The starting design is a 77-residue minibinder facing a DUF1289 domain-containing protein from Comamonadaceae. Every structure and outcome described here is a model's prediction, and none is an experimental measurement.

Target sequence: MNAVRGEGAAVPDAPASIRDDADFDPMAARAVAARAVEVGDSESVPSPCTSVCRIHEGSGLCRGCFRTLAEIAQWSRMDDPGKRRVWACIARRIEEATAP

Starting binder sequence: SFMYRMVMRLVEKDPENAPEDLYNIASDFPHDEKMVRAVLEVARMLASQGDKKAKRYLRKIKRVVRKNLPDSDIDLQ

Here is the predicted structure of the unmutated complex.
């Protein structure tokens, strides 16, 4: 009859999606994804930085460029294949955030 | 705090590059006081453990903070 008390231990929450960010702008996100397509043929890999230097705490992604903190911190010492993999991750994250 | 846990996770995954990565974060988020405080706390921890690279980069991080957050109450000693 009496429920077992379990209030002393928190259940870990699932990571929040950036699509739930109040500042999420799908049009701006799609513009970044369009850049990802163009990067495929570039001789040099441009930085994804959009001058929006704030992390969405729920997802751990930059609100402007959709990189993780690790990807941002490591960018200057990545080789071109590594930088291109980050762009592919950016495109995938935007696809997921804008999916119907 | 979320910022501290995220910074610690980065450091734990790549300790050799951690001091440089901390400096890069402070340089890219120089006006984000929550991020800067987390970066400084972790950088001080590494420097206190005798990591010579961490001591060098801690000085560089402090310079970034002085320049970009001069009115903060952040302890830079």
């Amino acid at each position: 009859m009496n429920a077992v008390r379990g209030e002393g231990a928190a259940v870990p929450d699932a990571p929040a999606s950036i699509r739930d960010d109040a500042d999420f702008d799908p049009m701006a996100a799609r513009a970044v994804a369009a850049r990802a397509v163009e990067v495929g043929d570039s001789e040099s890999v441009p930085s994804p930085c959009t001058s929006v230097c704030r992390i969405h705490e729920g997802s751990g992604l930059c609100r402007g460029c959709f990189r993780t903190l690790a990807e941002i911190a490591q960018w200057s010492r990545m080789d071109d294949p590594g930088k291109r993999r980050v762009w592919a991750c950016i495109a995938r994250r935007i696809e997921e955030a804008t999916a119907p | 705090s979320f910022m501290y846990r995220m910074v610690m996770r980065l450091v734990e995954k790549d300790p050799e590059n951690a001091p440089e990565d901390l400096y890069n974060i402070a340089s890219d988020f120089p006006h984000d006081e929550k991020m800067v405080r987390a970066v400084l706390e972790v950088a001080r921890m590494l420097a206190s453990q005798g990591d010579k690279k961490a001591k060098r980069y801690l000085r560089k991080i402090k310079r970034v903070v002085r320049k970009n957050l001069p009115d903060s109450d952040i302890d830079l000693q």

The binder sits mainly on its first two helices. Its Met6, Ile25, Phe29 and Met35 cover a hydrophobic patch formed by the target's Ile55, Leu69 and Ile72. Nearby, its Asp21 and Asn24 rest on the target's Ala73, while Asp14 and Asp21 form salt bridges with the target's Arg77. Each step makes several replacements in the binder and is compared with the best design so far.

## Step 1: positions 10 and 21

The binder's Leu10 rests on the target's Ala70, and Asp21 touches Ala73 and pairs with Arg77. What does L10E+D21S do?

Prediction: The effect is positive, and both replacements carry forward. Glu10 lies along the target's Leu69, Ala70 and Ala73. Ser21 hydrogen-bonds to the Ala73 backbone and to Arg77, while the binder's Glu20 picks up Ser76 and Arg77. Glutamate's longer reach and serine's compact hydroxyl may both contribute.

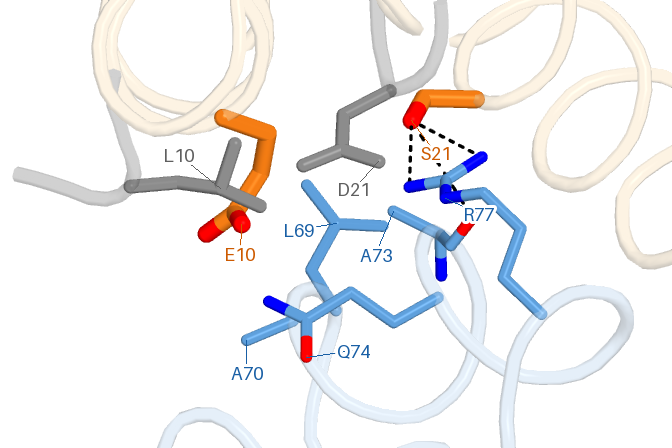
L10E+D21S near the target's Leu69, Ala73 and Arg77, with old side chains gray, new ones orange and target residues blue. Only one of the repeated predictions is pictured each time, with dashes for its possible hydrogen bonds; the text follows the consensus of the predictions, so the two can differ.

## Step 2: positions 7 and 24

The binder's Val7 grazes the target's Leu69, and Asn24 hydrogen-bonds to Ser76 and the Ala73 backbone. How do two aromatics fare in V7F+N24Y?

Prediction: The design ranks far worse, and the model cannot place it reliably. Either ring might crowd the target's helix.

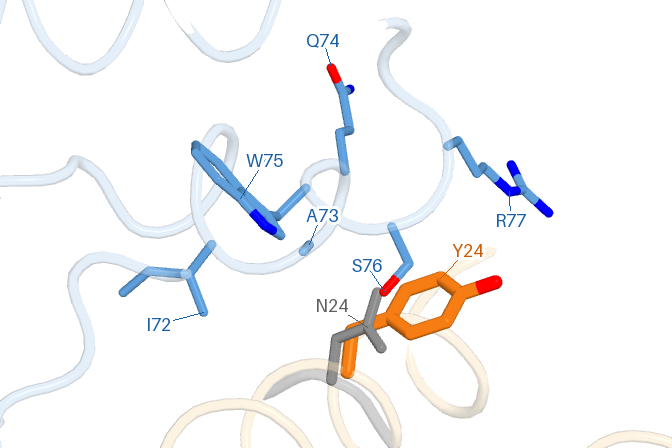
N24Y beside the target's Ala73 and Ser76.

## Step 3: positions 3, 10, 29 and 32

The binder's Glu10 lines the target's helix, and Phe29 spans Cys53, Arg54, Ile55, Leu69 and Ile72. Met3 brushes the target's Glu57, and Asp32 brushes Cys53 and Arg54. What follows from M3Q+E10D+F29K+D32N?

Prediction: Binding is far less likely, by the model, and no dependable arrangement emerges. A charged lysine on the hydrophobic patch is a plausible cause, though not an isolated one.

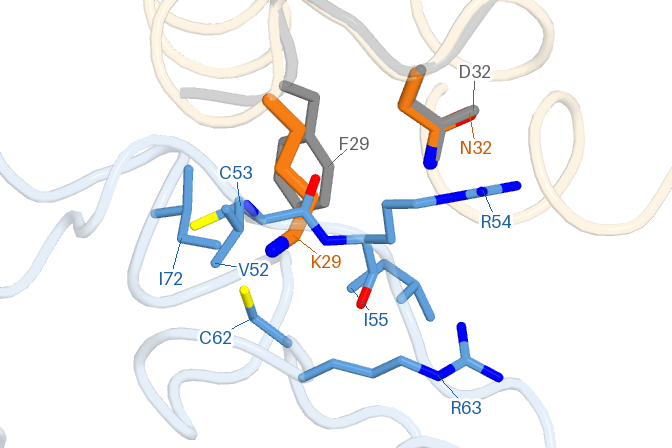
F29K+D32N laid onto the earlier design's pose, near the target's Cys53, Arg54 and Ile55.

## Step 4: positions 24, 30, 42 and 64

The binder's Asn24 bonds to the target's Ala73 and Ser76, whereas Pro30, Val42 and Val64 make no lasting contact. Does N24D+P30K+V42I+V64I matter?

Prediction: It is expected to enhance affinity, and all four replacements join the best design so far. Asp24 hydrogen-bonds to both the backbone and side chain of the target's Ser76, a good use for a carboxylate. The binder's Asp28 gains Cys53 and Lys30 grazes Ser51, although Glu20 loses its bonds to Ser76 and Arg77. The isoleucines stay off the target but could affect the fold, so credit cannot be assigned.

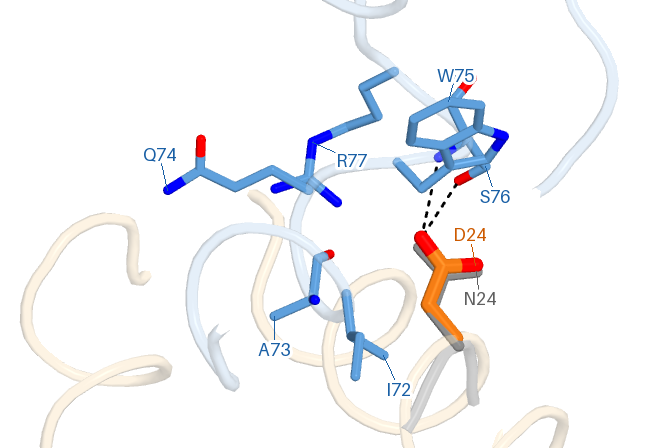
N24D beside the target's Ala73, Ser76 and Arg77.

## Step 5: positions 3, 14, 25 and 30

The binder's Asp14 pairs with the target's Arg77, Ile25 covers Leu69 and Ala73, and Met3 and Lys30 skim Glu57 and Ser51. What about M3L+D14E+I25V+K30E?

Prediction: The set is predicted to be harmless, but it brings no gain and is not kept. Glu14 retains the salt bridge and Val25 the same partners, probably because each preserves the old chemistry. The binder's Asp28 loses Cys53 without evident cost.

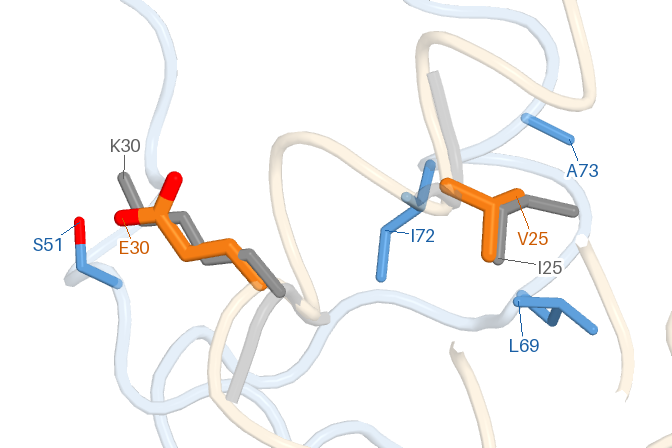
I25V+K30E with the target's Ser51, Leu69 and Ala73.

## Step 6: positions 2, 10, 28 and 29

The binder's Phe2 leans on the target's Glu57, Glu10 on its helix, and Phe29 on its hydrophobic patch. Asp28 touches Cys49, Cys53 and Ile72 and pairs with Arg67. Where does F2Y+E10K+D28E+F29W rank?

Prediction: It ranks much worse, with no trustworthy binding geometry. Reversing the charge at 10 and enlarging the ring at 29 are both suspects.

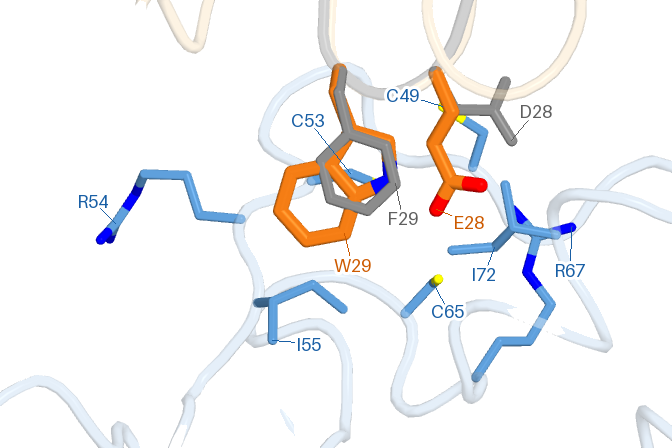
F29W+D28E laid onto the earlier design's pose, near the target's Cys53, Ile55 and Arg67.

## Step 7: positions 20 and 21

The binder's Glu20 now just reaches the target's Arg77, while Ser21 hydrogen-bonds to it and touches Ala73. What is the effect of E20M+S21K?

Prediction: The effect is negative. Met20 lies against Arg77, but Lys21 brings a positive charge close to that arginine, and repulsion probably replaces the hydrogen bond. The binder's Glu10 also loses Ala73.

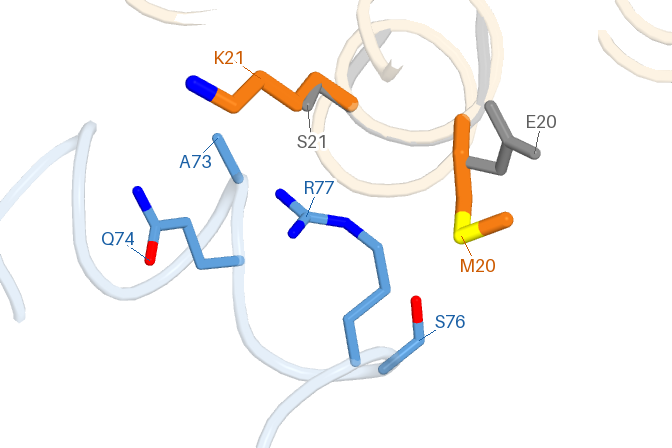
S21K+E20M near the target's Ala73 and Arg77.

## Step 8: positions 13 and 24

The binder's Lys13 brushes the target's Ala70, and Asp24 touches Ala73 and bonds to Ser76. How does K13L+D24Y compare?

Prediction: It is expected to reduce affinity sharply. Leu13 makes no lasting contact, and Tyr24 rests on Ser76 without hydrogen bonds. New salt bridges from the binder's Glu20 to Arg77 and Asp32 to Arg54 do not compensate. The ring seems too bulky to sit close to Ala73.

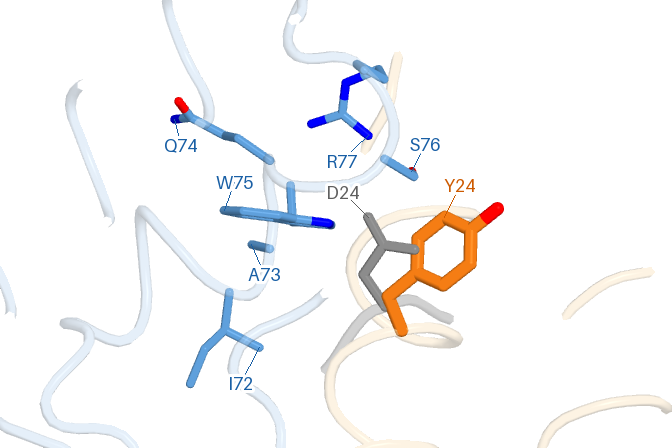
D24Y beside the target's Ala73 and Ser76.

## Step 9: positions 28 and 29

The binder's Asp28 pairs with the target's Arg67, and Phe29 spreads from Cys53 to Ile72. What happens with the branched side chains of D28V+F29I?

Prediction: The ranking is essentially unchanged, so the pair is not adopted. Val28 keeps the packing but gives up the salt bridge, and Ile29 touches only the target's Ile55 and Ile72. Hydrophobic cover of those two may be enough, at least alongside Val28.

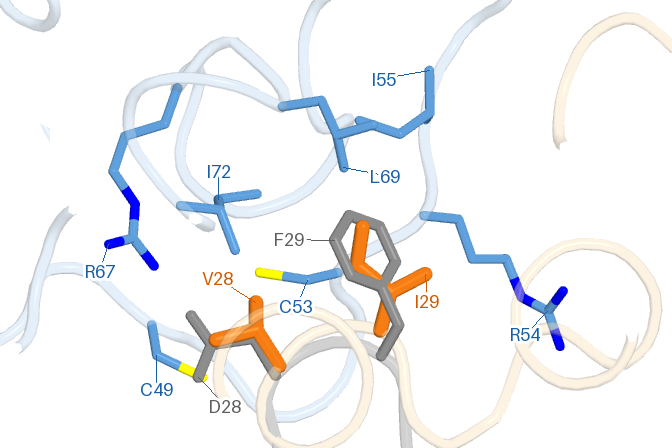
F29I+D28V with the target's Ile55, Arg67 and Ile72.

## Step 10: positions 2, 20, 29 and 32

The binder's Phe2 touches the target's Glu57, Glu20 grazes Arg77, Phe29 covers the hydrophobic patch, and Asp32 rests on Arg54. What comes of F2W+E20R+F29Q+D32P?

Prediction: The effect is strongly negative, leaving the binder's placement uncertain. Glutamine is probably too polar for the patch, though arginine near Arg77 or proline in the loop could also hurt.

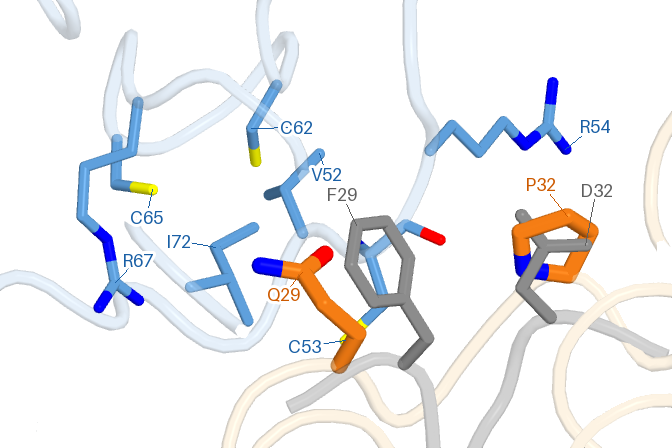
F29Q+D32P near the target's Cys53, Arg54 and Ile72.

## Step 11: positions 17 and 24

The binder's Asn17 lies against the target's Arg77, and Asp24 bonds to Ser76. Does N17H+D24S shift the ranking?

Prediction: It ranks about the same and is not carried forward. His17 still touches Arg77, while Ser24 keeps Ala73 but loses the Ser76 bonds. Small size may matter more at 24 than those particular bonds.

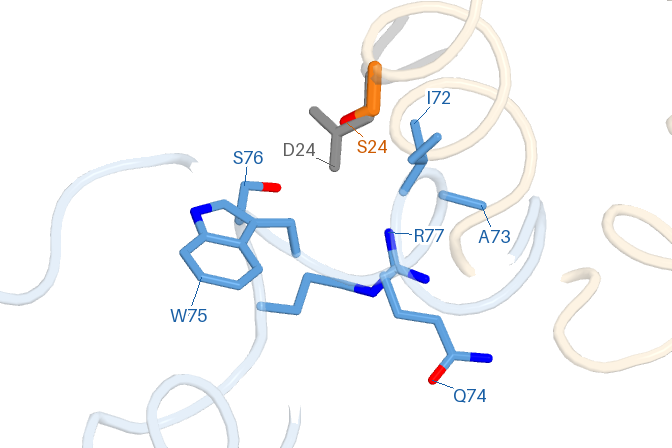
D24S beside the target's Ala73 and Ser76.

## Step 12: positions 10, 24, 30 and 35

The binder's Glu10 and Asp24 both touch the target's Ala73, Lys30 skims Ser51, and Met35 lightly meets Ile55 and Leu69. How does E10V+D24S+K30T+M35F do?

Prediction: This set is predicted to be very harmful. Phe35 settles on Ile55 and Leu69 and Ser24 bonds to the Ala73 backbone, but Val10 falls short of Ala73 and Thr30 leaves the target. Since Ser24 is tolerated in step 11, suspicion falls on the other three.

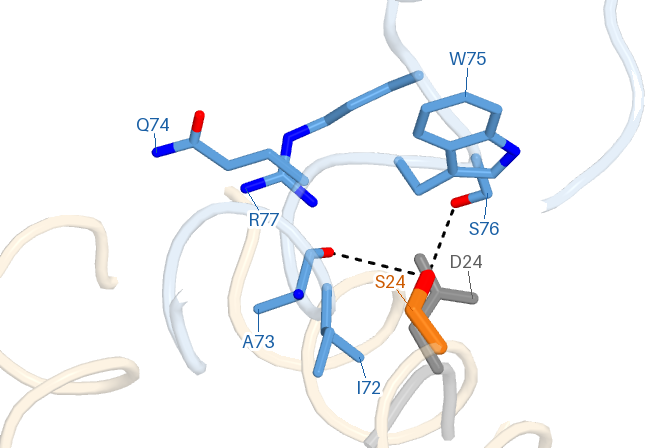
D24S with the target's Ile72, Ala73 and Ser76.

## Step 13: positions 6, 21, 29 and 30

The binder's Met6 and Phe29 both cover the target's Ile55 and Leu69, Ser21 bonds to Arg77, and Lys30 grazes Ser51. What does M6L+S21M+F29W+K30M bring?

Prediction: The design is much less likely to bind, by the model. Leu6 loses Ile55, Met21 loses the Arg77 bond, and Trp29 trades Leu69 for Cys62. A poorer fit on the patch and the missing bond may add up.

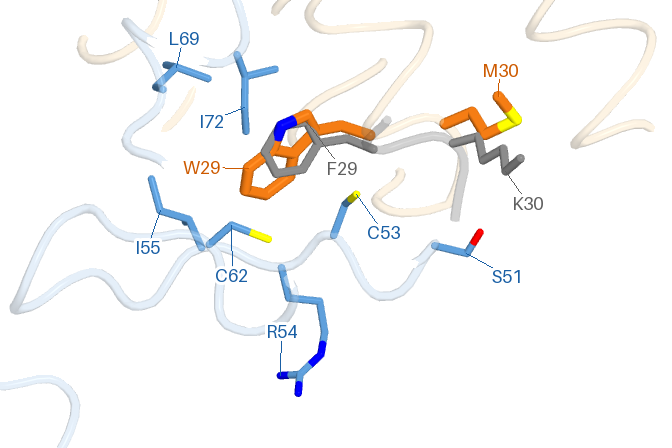
F29W+K30M near the target's Ser51, Ile55, Cys62 and Leu69.

## Step 14: positions 10 and 21

The binder's Glu10 touches the target's Leu69, Ala70 and Ala73, and Ser21 touches Ala73 and bonds to Arg77. What about E10V+S21N?

Prediction: A large drop in affinity is expected. Asn21 keeps serine's contacts, but Val10 again misses Ala73, and the salt bridge to Arg77 passes from the binder's Asp14 to Asp24. Both Val10 designs fare badly, suggesting that a short, branched side chain suits this helix position poorly.

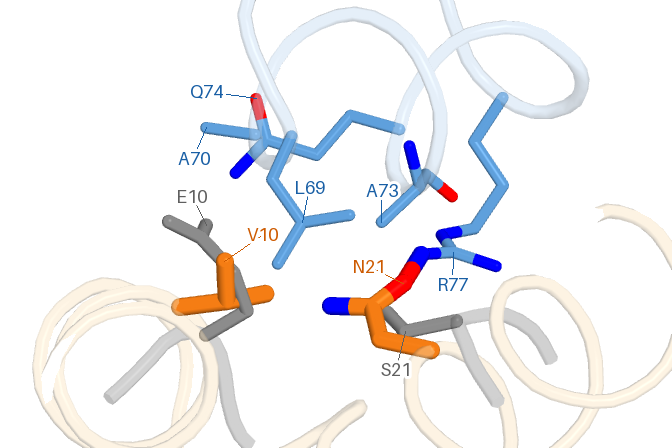
E10V+S21N with the target's Leu69, Ala73 and Arg77.

## Step 15: positions 24 and 29

The binder's Asp24 holds the target's Ala73 and Ser76, and Phe29 reaches both the Ile55 loop and the helix. Where does D24Y+F29M land?

Prediction: It ranks worse. Tyr24 again touches only Ser76, and Met29 keeps the target's loop but loses Leu69 and Ile72. Both changes probably loosen the hold on the target's helix.

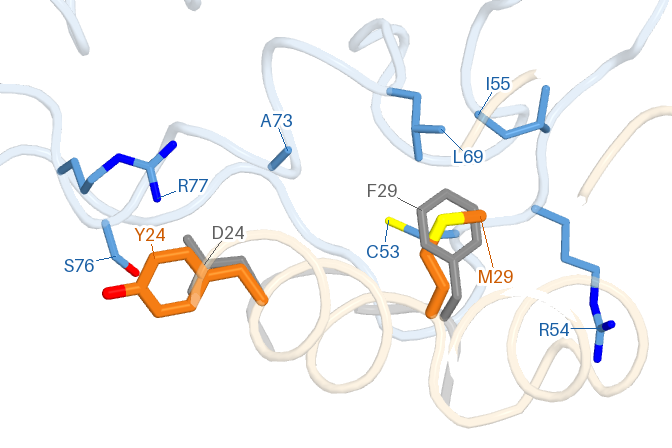
F29M+D24Y near the target's Ile55, Leu69 and Ser76.

## Step 16: positions 6, 10, 13 and 20

The binder's Met6 and Glu10 share the target's Leu69, while Lys13 and Glu20 skim Ala70 and Arg77. What results from M6W+E10M+K13W+E20W?

Prediction: Binding becomes far less likely, and the model settles on no reliable complex. Three tryptophans may be too much bulk, but no single cause can be identified.

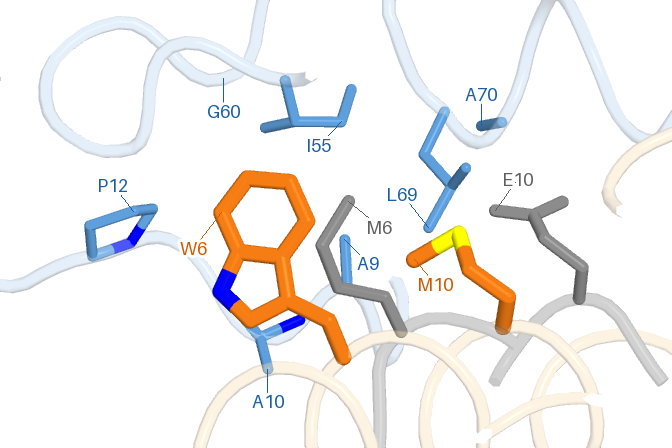
E10M+M6W near the target's Ile55, Leu69 and Ala70.

## Step 17: positions 9, 25, 28 and 31

The binder's Arg9 makes no lasting contact, Ile25 covers the target's Leu69 and Ala73, Asp28 pairs with Arg67, and His31 brushes Ser51. How does R9K+I25L+D28E+H31G fare?

Prediction: The effect is strongly negative. Yet Leu25 adds Ile72 and Glu28 keeps all of aspartate's partners. Gly31 leaves the target and Glu10 loses Ala73, but the contacts hardly explain so large a fall. Glycine might loosen the binder's loop.

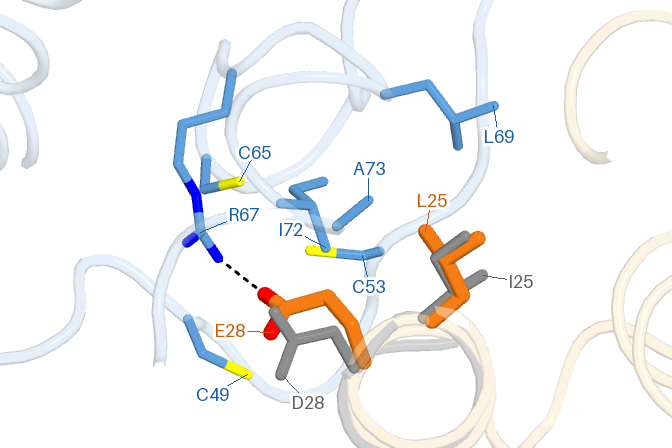
D28E+I25L with the target's Arg67, Leu69 and Ile72.

## Step 18: positions 30 and 32

In the binder's loop, Lys30 grazes the target's Ser51 and Asp32 rests on Arg54. What does K30R+D32Y do?

Prediction: It is predicted to be harmful, even though Arg30 hydrogen-bonds to Ser51 and Tyr32 still touches Arg54. Removing a negative charge beside that arginine may be the cost.

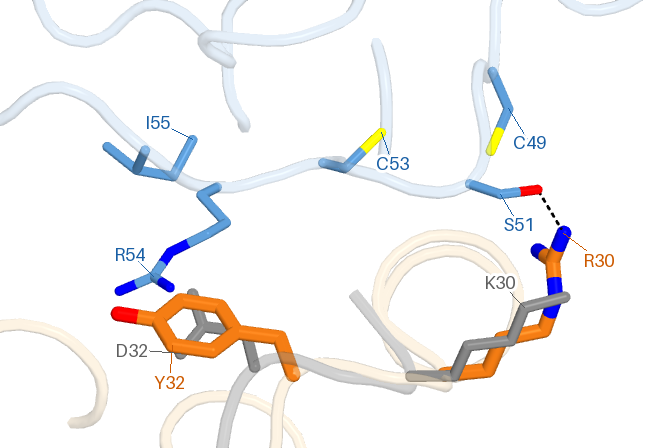
D32Y+K30R near the target's Ser51 and Arg54.

## Step 19: positions 24 and 32

The binder's Asp24 bonds to the target's Ser76, and Asp32 lies on Arg54. What follows from D24W+D32L?

Prediction: The design ranks far worse and has no well-defined placement. Tryptophan probably crowds the target's helix, as tyrosine seems to, though Leu32 may share the blame.

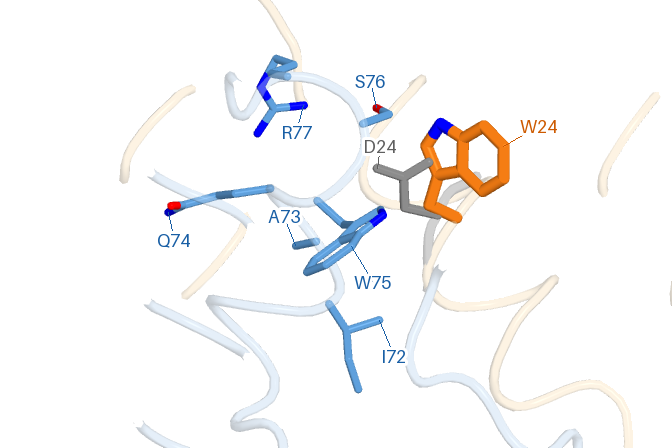
D24W beside the target's Ala73, Ser76 and Arg77.

## What this target wants

The best design overall comes from step 4 and carries L10E+D21S+N24D+P30K+V42I+V64I. It ranks far better than the start, and its interface is modelled with confidence.

Final binder sequence: SFMYRMVMREVEKDPENAPESLYDIASDFKHDEKMVRAVLEIARMLASQGDKKAKRYLRKIKRIVRKNLPDSDIDLQ

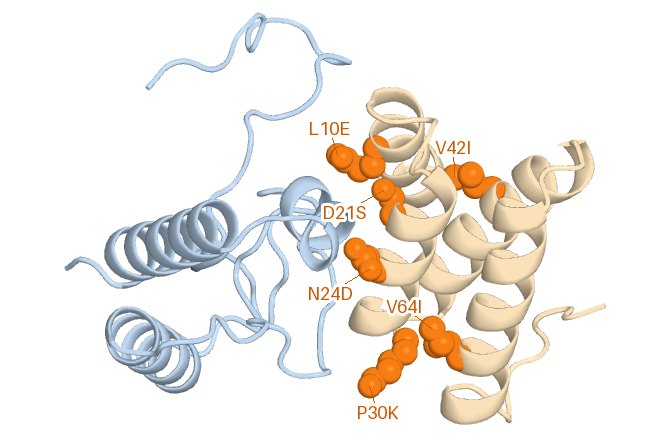
The whole final complex, with the target pale blue, the binder pale orange and side chains that differ from the start as orange spheres.

The predictions favor a hydrophobic center, with the binder's Met6, Ile25 and Phe29 covering the target's Ile55, Leu69 and Ile72. Valine at 25 and isoleucine at 29 are tolerated in the combinations tried. Along the target's helix, they favor glutamate at binder position 10, serine at 21, and a small polar residue such as aspartate at 24.

Around that center, the favored design places an acid at 14 against the target's Arg77, and aspartates at 28 and 32 beside Arg67 and Arg54, although the salt bridge at 28 appears dispensable.

The predictions disfavor aromatic rings at binder position 24, polar residues or tryptophan at 29, valine at 10, and positive charge near the target's Arg77. Because every replacement comes with others, these are patterns across designs and remain inferences for any single residue.